# Editing a nanobody against a DUF721 domain-containing protein

The target, a DUF721 domain-containing protein from a Gammaproteobacteria bacterium (possibly just one domain of it): MKKISSFLPKHVINKQDLLTHINTQLNHILEDKLKTKVTITSIKDNILIVFCEDSSVATLMRFEKHRYLKLLNQNSRIKILDMKICI

The starting nanobody: DVQLVESGGGLVHPGGSLRLSCAASGRTFSDLSFGWFRQAPGKDREFVAAIDPIGDPTYYADSVQGRFTISRDNDKNSVYLQMNSLKPEDTAVYYCAALAIYYDSDGYYDKIYWGRGTQVTVSS

Here is the predicted structure of the unmutated complex.
């Protein structure tokens, strides 16, 4: 008999776990005023798709992208190559 | 391509003021967001201020809020950083940055162009 985890597609579980993990990491490094305004919605080819509440948040995220990528990659098991900032 | 040239750095006493300038060329100035970053010896480059294409909104690091003002002059293709109430902690090389967004058949990407930097030293 199979365990419950063996009935679920492995990459579905891994995607949800990975996305939750990276959103949690980003939430820890964002300034408090940004924490509710930025969400990682998907990961494609090691590139984060990041939605921002408005253009003001997006501008700041684009200028700070390199710093956030550096911090995220310090503890990540996957290499995060880039963020695509969307509104 | 965007080319950026900073000027206006120098030595100033604590409590003093300086105005940095950044001349931009290579793309339509009015399409770009601009920012100022700084790097103190032994530290990572850090964000200072940014300004969107129409001069609004502006953004500041907490450490400079209320003391520094970013502005732009579209007629002169220039960006400025007015630095007031300077502290020794503000000592760094200051870099102008331009943010460009490109669109192609695969979507879009952003790119930051950097100037060569100008030294600001705040010392007694």
């Amino acid at each position: 008999m199979k365990k419950i985890s063996s009935f679920l597609p492995k990459h579905v579980i891994n995607k949800q776990d990975l996305l939750t993990h990276i959103n949690t990491q980003l939430n820890h490094i964002l300034e408090d005023k940004l924490k509710t305004k930025v969400t990682i919605t998907s990961i494609k080819d090691n590139i984060l798709i990041v939605f921002c509440e408005d253009s003001s948040v997006a501008t700041l995220m684009r200028f700070e992208k390199h710093r956030y990528l550096k911090l995220l990659n310090q503890n990540s098991r996957i290499k995060i190559l880039d963020m695509k900032i969307c509104i | 391509d965007v080319q950026l040239v900073e000027s206006g750095g120098g030595l100033v006493h604590p409590g003093g003021s300086l105005r940095l300038s950044c001349a931009a060329s290579g793309r339509t100035f009015s399409d770009l967001s601009f920012g100022w970053f700084r790097q103190a010896p032994g530290k990572d480059r850090e964000f200072v201020a940014a300004i969107d294409p129409i001069g609004d909104p502006t953004y500041y690091a907490d450490s400079v809020q209320g003391r520094f003002t970013i502005s732009r002059d579209n007629d002169k293709n220039s960006v400025y950083l007015q630095m007031n109430s300077l502290k020794p902690e503000d000592t760094a090389v200051y870099y102008c940055a331009a943010l460009a967004i490109y669109y192609d058949s695969d979507g879009y990407y952003d790119k930051i162009y950097w100037g060569r930097g100008t030294q600001v030293t705040v010392s007694s």

The site was mostly helical. Target F63 lay against binder F37, A50, A97, L99 and I112, while target R62 and K65 formed salt bridges with binder D110. The nanobody's framework also reached target K33, L60 and E64, and its CDR2 met target S56 and T59. Numbering runs sequentially along each chain, with no antibody scheme.

All structures and binding effects here were computed rather than measured, however plausible they look. A script chose the edits, applying each pair to the current lead.

## Round 1: S33D and Y59D

With S33D and Y59D, the design ranked far worse, and the starting nanobody remained the current lead. Binder Y59 had rested against target S56, while binder S33 grazed target T59 and F63. No reliable pose emerged, but two new carboxylates probably suited these uncharged neighbors poorly.

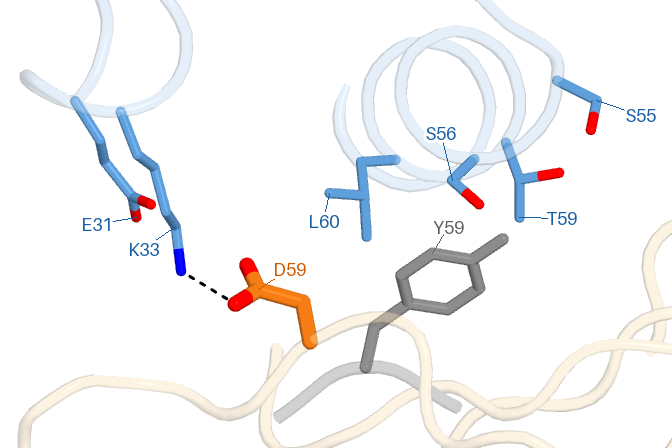
Y59D near target S56, T59 and L60, with the old side chain gray, the new one orange and target residues blue. Each close-up shows one of several predicted models, with close polar atoms joined by dashes; the text counts only contacts that most of the models share.

## Round 2: G35A and D110E

G35A with D110E ranked better and became the current lead. Binder A35 set a methyl group against target F63, which glycine had hardly reached. Binder E110 kept the salt bridges to target R62 and K65 on a longer side chain, though binder F47 lost contact with target E64. Either snugger packing or the acid's extra reach could explain the gain.

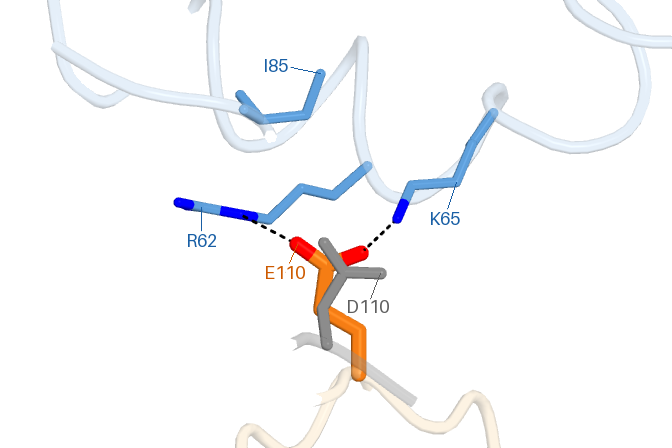
D110E beside target R62, K65 and I85.

## Round 3: D56F and E110G

D56F plus E110G was predicted to destabilize the complex greatly and was dropped. Binder D56 had no lasting target contact, whereas glycine at 110 removed the acid pairing with target R62 and K65. That seemed the likelier cause, although the variant could not be placed confidently.

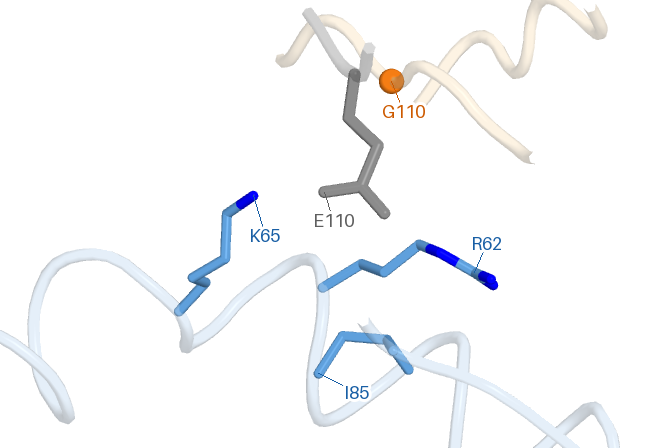
E110G with target R62, K65 and I85.

## Round 4: D104Y and Y109T

D104Y and Y109T ranked worse, leaving the current lead in place. Neither CDR3 position touched the target consistently before or after, so the contacts offered no explanation.

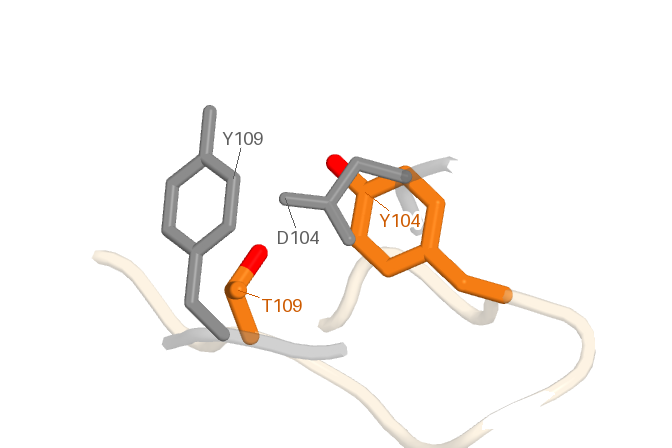
D104Y and Y109T, with no target residue close enough to draw.

## Round 5: A35G and I112T

The A35G and I112T variant ranked far worse and was discarded. Binder positions 35 and 33 both lost their packing against target F63. Binder T112 still met the ring, but threonine is smaller and more polar than isoleucine. Together, the edits probably eroded the ring's hydrophobic enclosure.

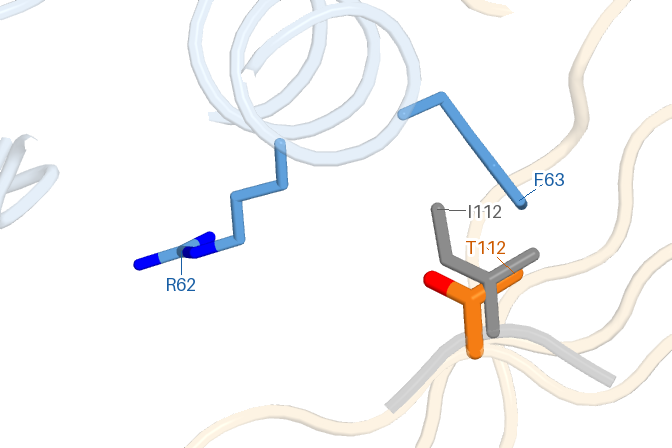
I112T next to target R62 and F63.

## Round 6: A97I and E110W

Combining A97I with E110W was predicted to destabilize the complex severely, so neither was kept. The pose was uncertain. Isoleucine may have crowded target F63 where alanine had fitted, and tryptophan could not replace the salt bridges to target R62 and K65.

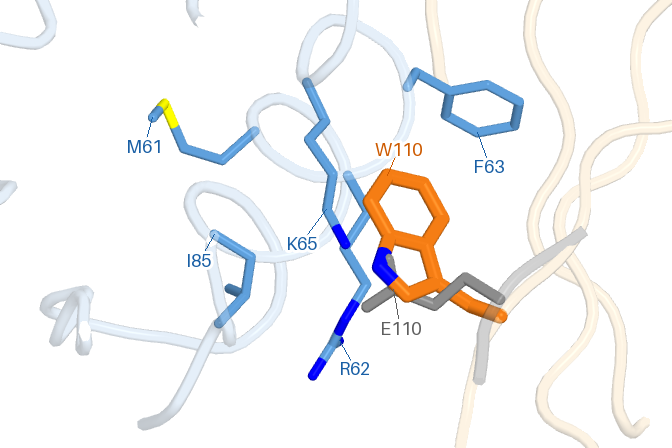
E110W laid onto the earlier pose, near target R62, F63 and K65.

## Round 7: A98K and I101Y

A98K and I101Y ranked far worse and were set aside. Binder A98 had only brushed target F63, as binder I101 had target R62. With no dependable pose, extra bulk or a positive charge near this basic patch remained only possible causes.

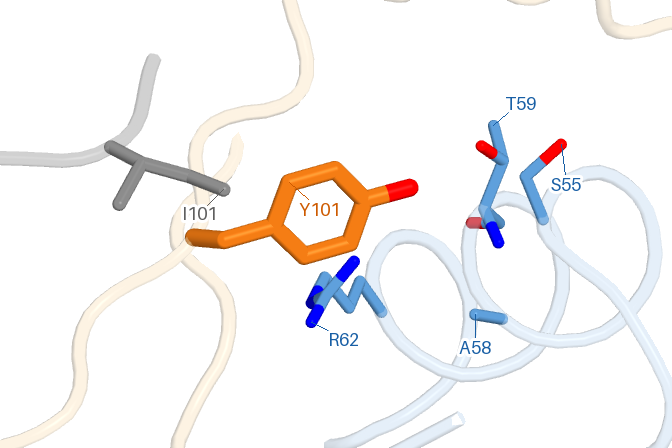
I101Y overlaid on the earlier pose, with target S55, A58, T59 and R62.

## Round 8: L99I and I112T

The current lead stayed after L99I with I112T ranked far worse. Binder L99 had lain against target R62 and F63, and binder I112 against the same phenylalanine. The variant had no convincing pose. I112T had now featured in two large losses, though branching closer to the backbone at 99 might also have hurt.

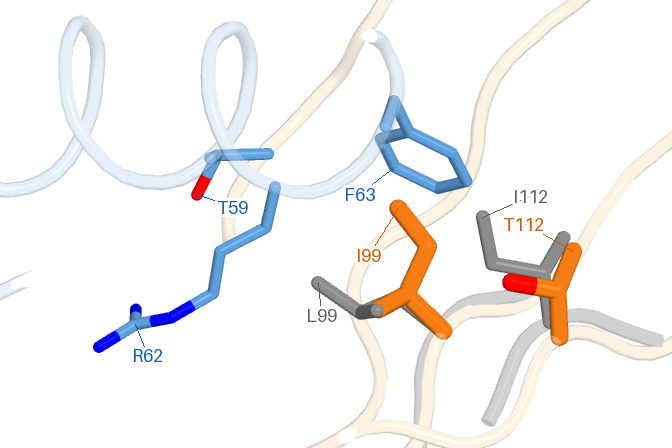
L99I and I112T on the earlier pose, beside target T59, R62 and F63.

## Round 9: P57G and Y109T

P57G and Y109T were predicted to stabilize the complex, and both were carried forward. Binder position 57 still only skimmed target S56, and binder 109 still had no steady contact.

The changes came elsewhere. Binder Y59 traded packing against target S56 and V57 for a hydrogen bond to target E31, and binder F47 regained target E64, although binder D62 came near the like-charged target E31. Removing the rigid proline may have let CDR2 resettle, but neither edit was tested alone.

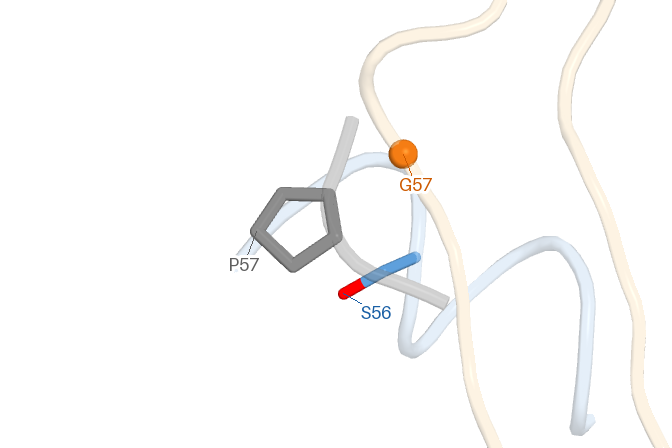
P57G beside target S56.

## Round 10: S33G and P53R

S33G with P53R left the ranking essentially unchanged and was not adopted. Binder position 33 largely lost target F63, binder D52 gained packing against target S55, and binder R53 found no steady partner. The loss and gain may have offset each other.

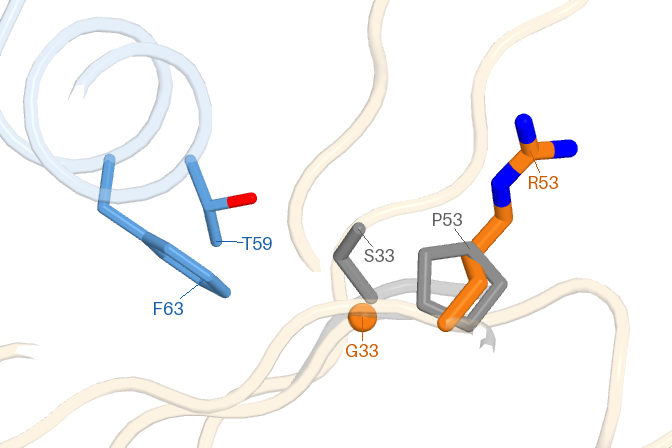
S33G and P53R with target T59 and F63.

## Round 11: S33G and D104Y

Paired with D104Y, S33G ranked far worse, and both were dropped. The contact changes resembled round 10, except that binder F47 also lost target E64. D104Y had now appeared in two losing pairs, making it a suspect despite having no steady target contact.

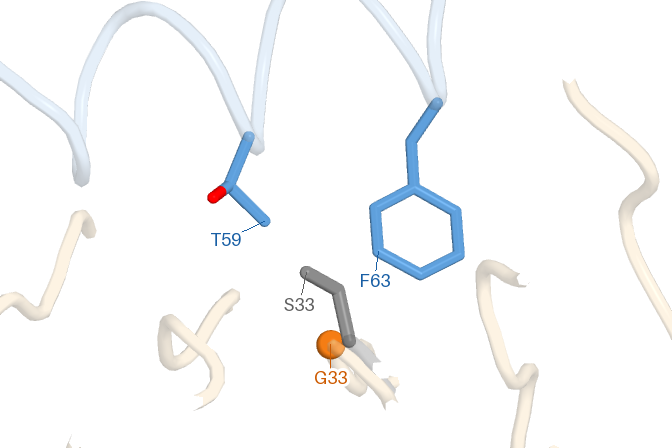
S33G near target T59 and F63.

## Round 12: P53R and Y102L

P53R and Y102L ranked better, giving a new current lead. Neither position engaged the target steadily before or after, and binder S33 lost its packing against target F63. The contacts did not account for this gain.

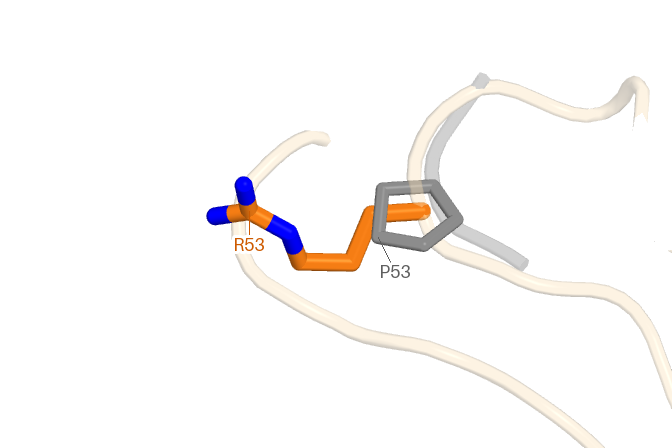
P53R, with no target residue near enough to show.

## Round 13: I51V and G57L

I51V plus G57L was predicted to destabilize the complex sharply and went no further. Binder I51 and G57 had made only glancing contact with target T59 and S56, respectively. No trustworthy pose emerged, and a change in CDR2's shape was one possible reason.

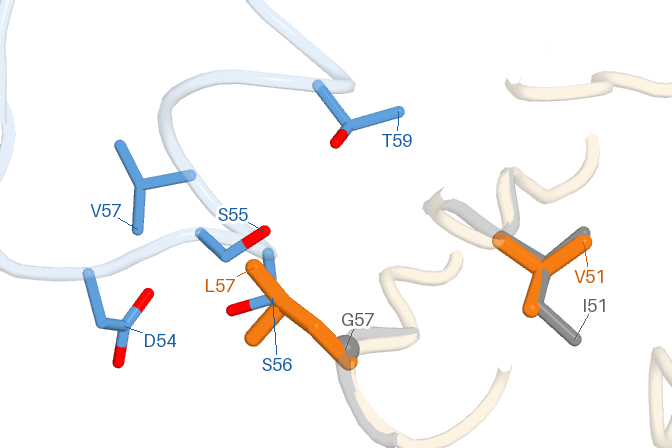
I51V and G57L superimposed on the earlier pose, near target S55, S56 and T59.

## Round 14: A35G and D52E

A35G and D52E ranked far worse and were rejected. In the current lead, binder D52 hydrogen-bonded to target S55. Glutamate kept that partner and added bonds to target S56, but the pose shifted and binder G35 scarcely reached target F63. The extra polar contacts apparently could not compensate.

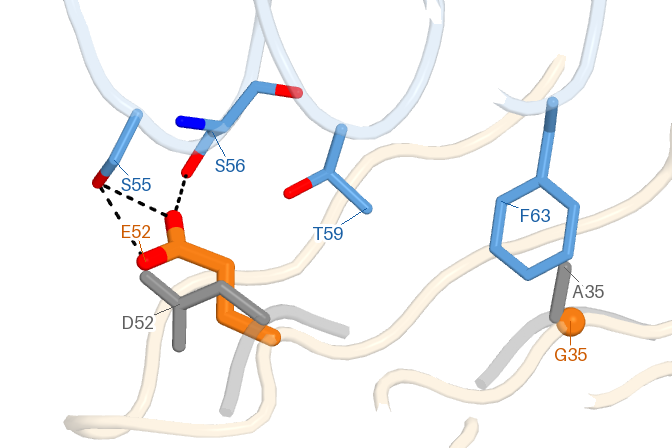
D52E and A35G with target S55, S56, T59 and F63.

## Round 15: A50S and L99Q

A50S with L99Q ranked far worse, so the current lead stood. Binder A50 had lightly touched target T59 and F63, while binder L99 pressed against target R62 and F63. The pose was unresolved, but adding polar groups around an aromatic ring was a plausible cost.

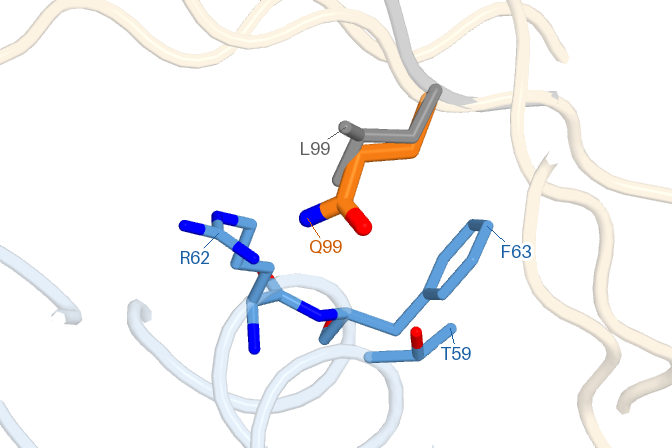
L99Q laid onto the earlier pose, beside target T59, R62 and F63.

## Round 16: D52S and A98V

D52S and A98V were predicted to destabilize the complex strongly and were not kept. Binder S52 lost the hydrogen bond to target S55, and binder V98 remained marginal to target F63. Binder S33 and A50 gained packing against that ring, and the binder T58 backbone bonded to target S56. Losing the acid or accommodating valine may have outweighed these additions.

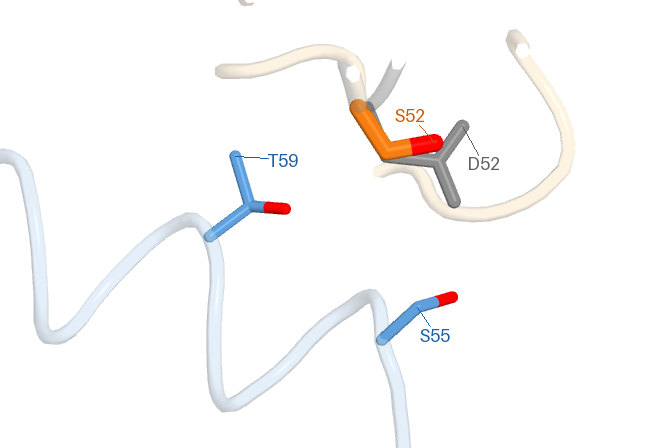
D52S near target S55 and T59.

## Round 17: A35G and G57S

The A35G and G57S pair ranked worse and was left behind. Binder S57 hydrogen-bonded to target S56, and further contacts appeared with target E31, K33 and T59. However, binder position 35 again lost its hold on target F63. Every pair containing A35G had lost ground, suggesting that the methyl group mattered.

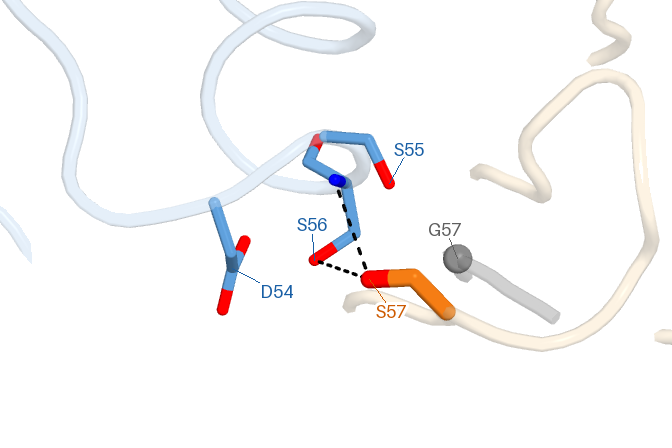
G57S alongside target D54, S55 and S56.

## Round 18: G57N and E110D

With G57N and E110D, the design ranked far worse, and the current lead was retained. Binder N57 settled against target S55 and S56. The shorter binder D110 kept its salt bridge to target K65 but lost the one to R62, and binder Y108 lost packing against target K84. Aspartate had made both bridges in the starting design, so any need for glutamate's reach probably depended on context.

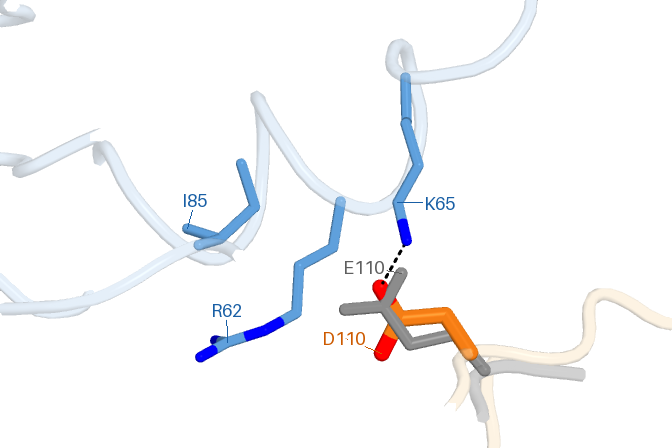
E110D beside target R62, K65 and I85.

## Round 19: A50Q and A98L

A50Q and A98L were predicted to destabilize the complex greatly and were discarded. Binder Q50 bonded to the backbone of target S56 and L60, but binder Y59 lost its bond to target E31, and binder L98 still hardly met target F63. The larger side chains may have disturbed a close fit.

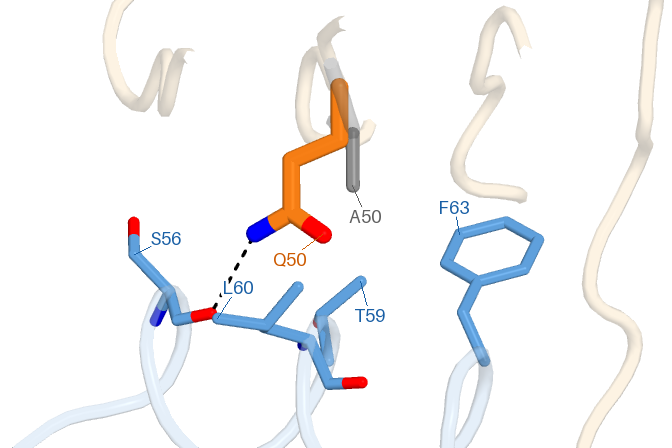
A50Q among target S56, T59, L60 and F63.

## The final design and what the target favored

The best design came from round 12, carried G35A, P53R, P57G, Y102L, Y109T and D110E, and ranked far better than the start, with a confidently predicted interface.

Its sequence: DVQLVESGGGLVHPGGSLRLSCAASGRTFSDLSFAWFRQAPGKDREFVAAIDRIGDGTYYADSVQGRFTISRDNDKNSVYLQMNSLKPEDTAVYYCAALAILYDSDGYTEKIYWGRGTQVTVSS

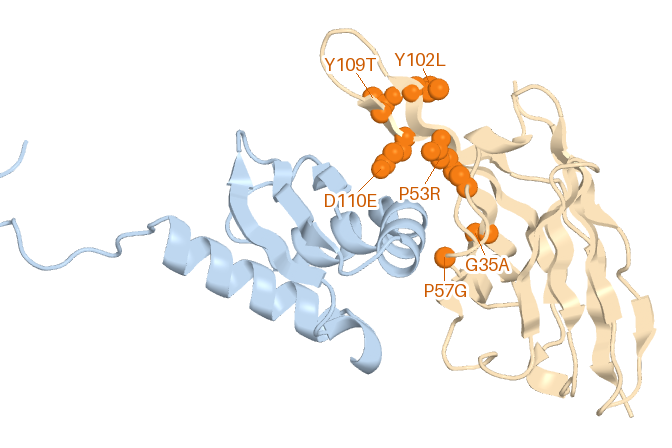
The whole final complex, with the target pale blue, the binder pale orange and side chains that differ from the start as orange spheres.

The predictions favored a close hydrophobic pocket around target F63, built from small binder residues A35 and A97 and the larger F37, L99 and I112. Beside it, they favored an acid at binder 110, preferably glutamate, pairing with target R62 and K65.

Around that core, binder F47 covered target L60 and E64, binder I101 met target R62, and binder Y108 bonded to target K84 and I85. Binder D52, Y59 and D62 supplied polar partners for target S55, E31 and K33, respectively, and the best designs had glycine at binder 57.

Because edits came in pairs, individual preferences remained inferences. On that footing, the predictions argued against adding polarity around target F63, enlarging the binder's alanines at 50, 97 and 98, removing its acids at 104 or 110, or giving up core packing for extra hydrogen bonds at the rim.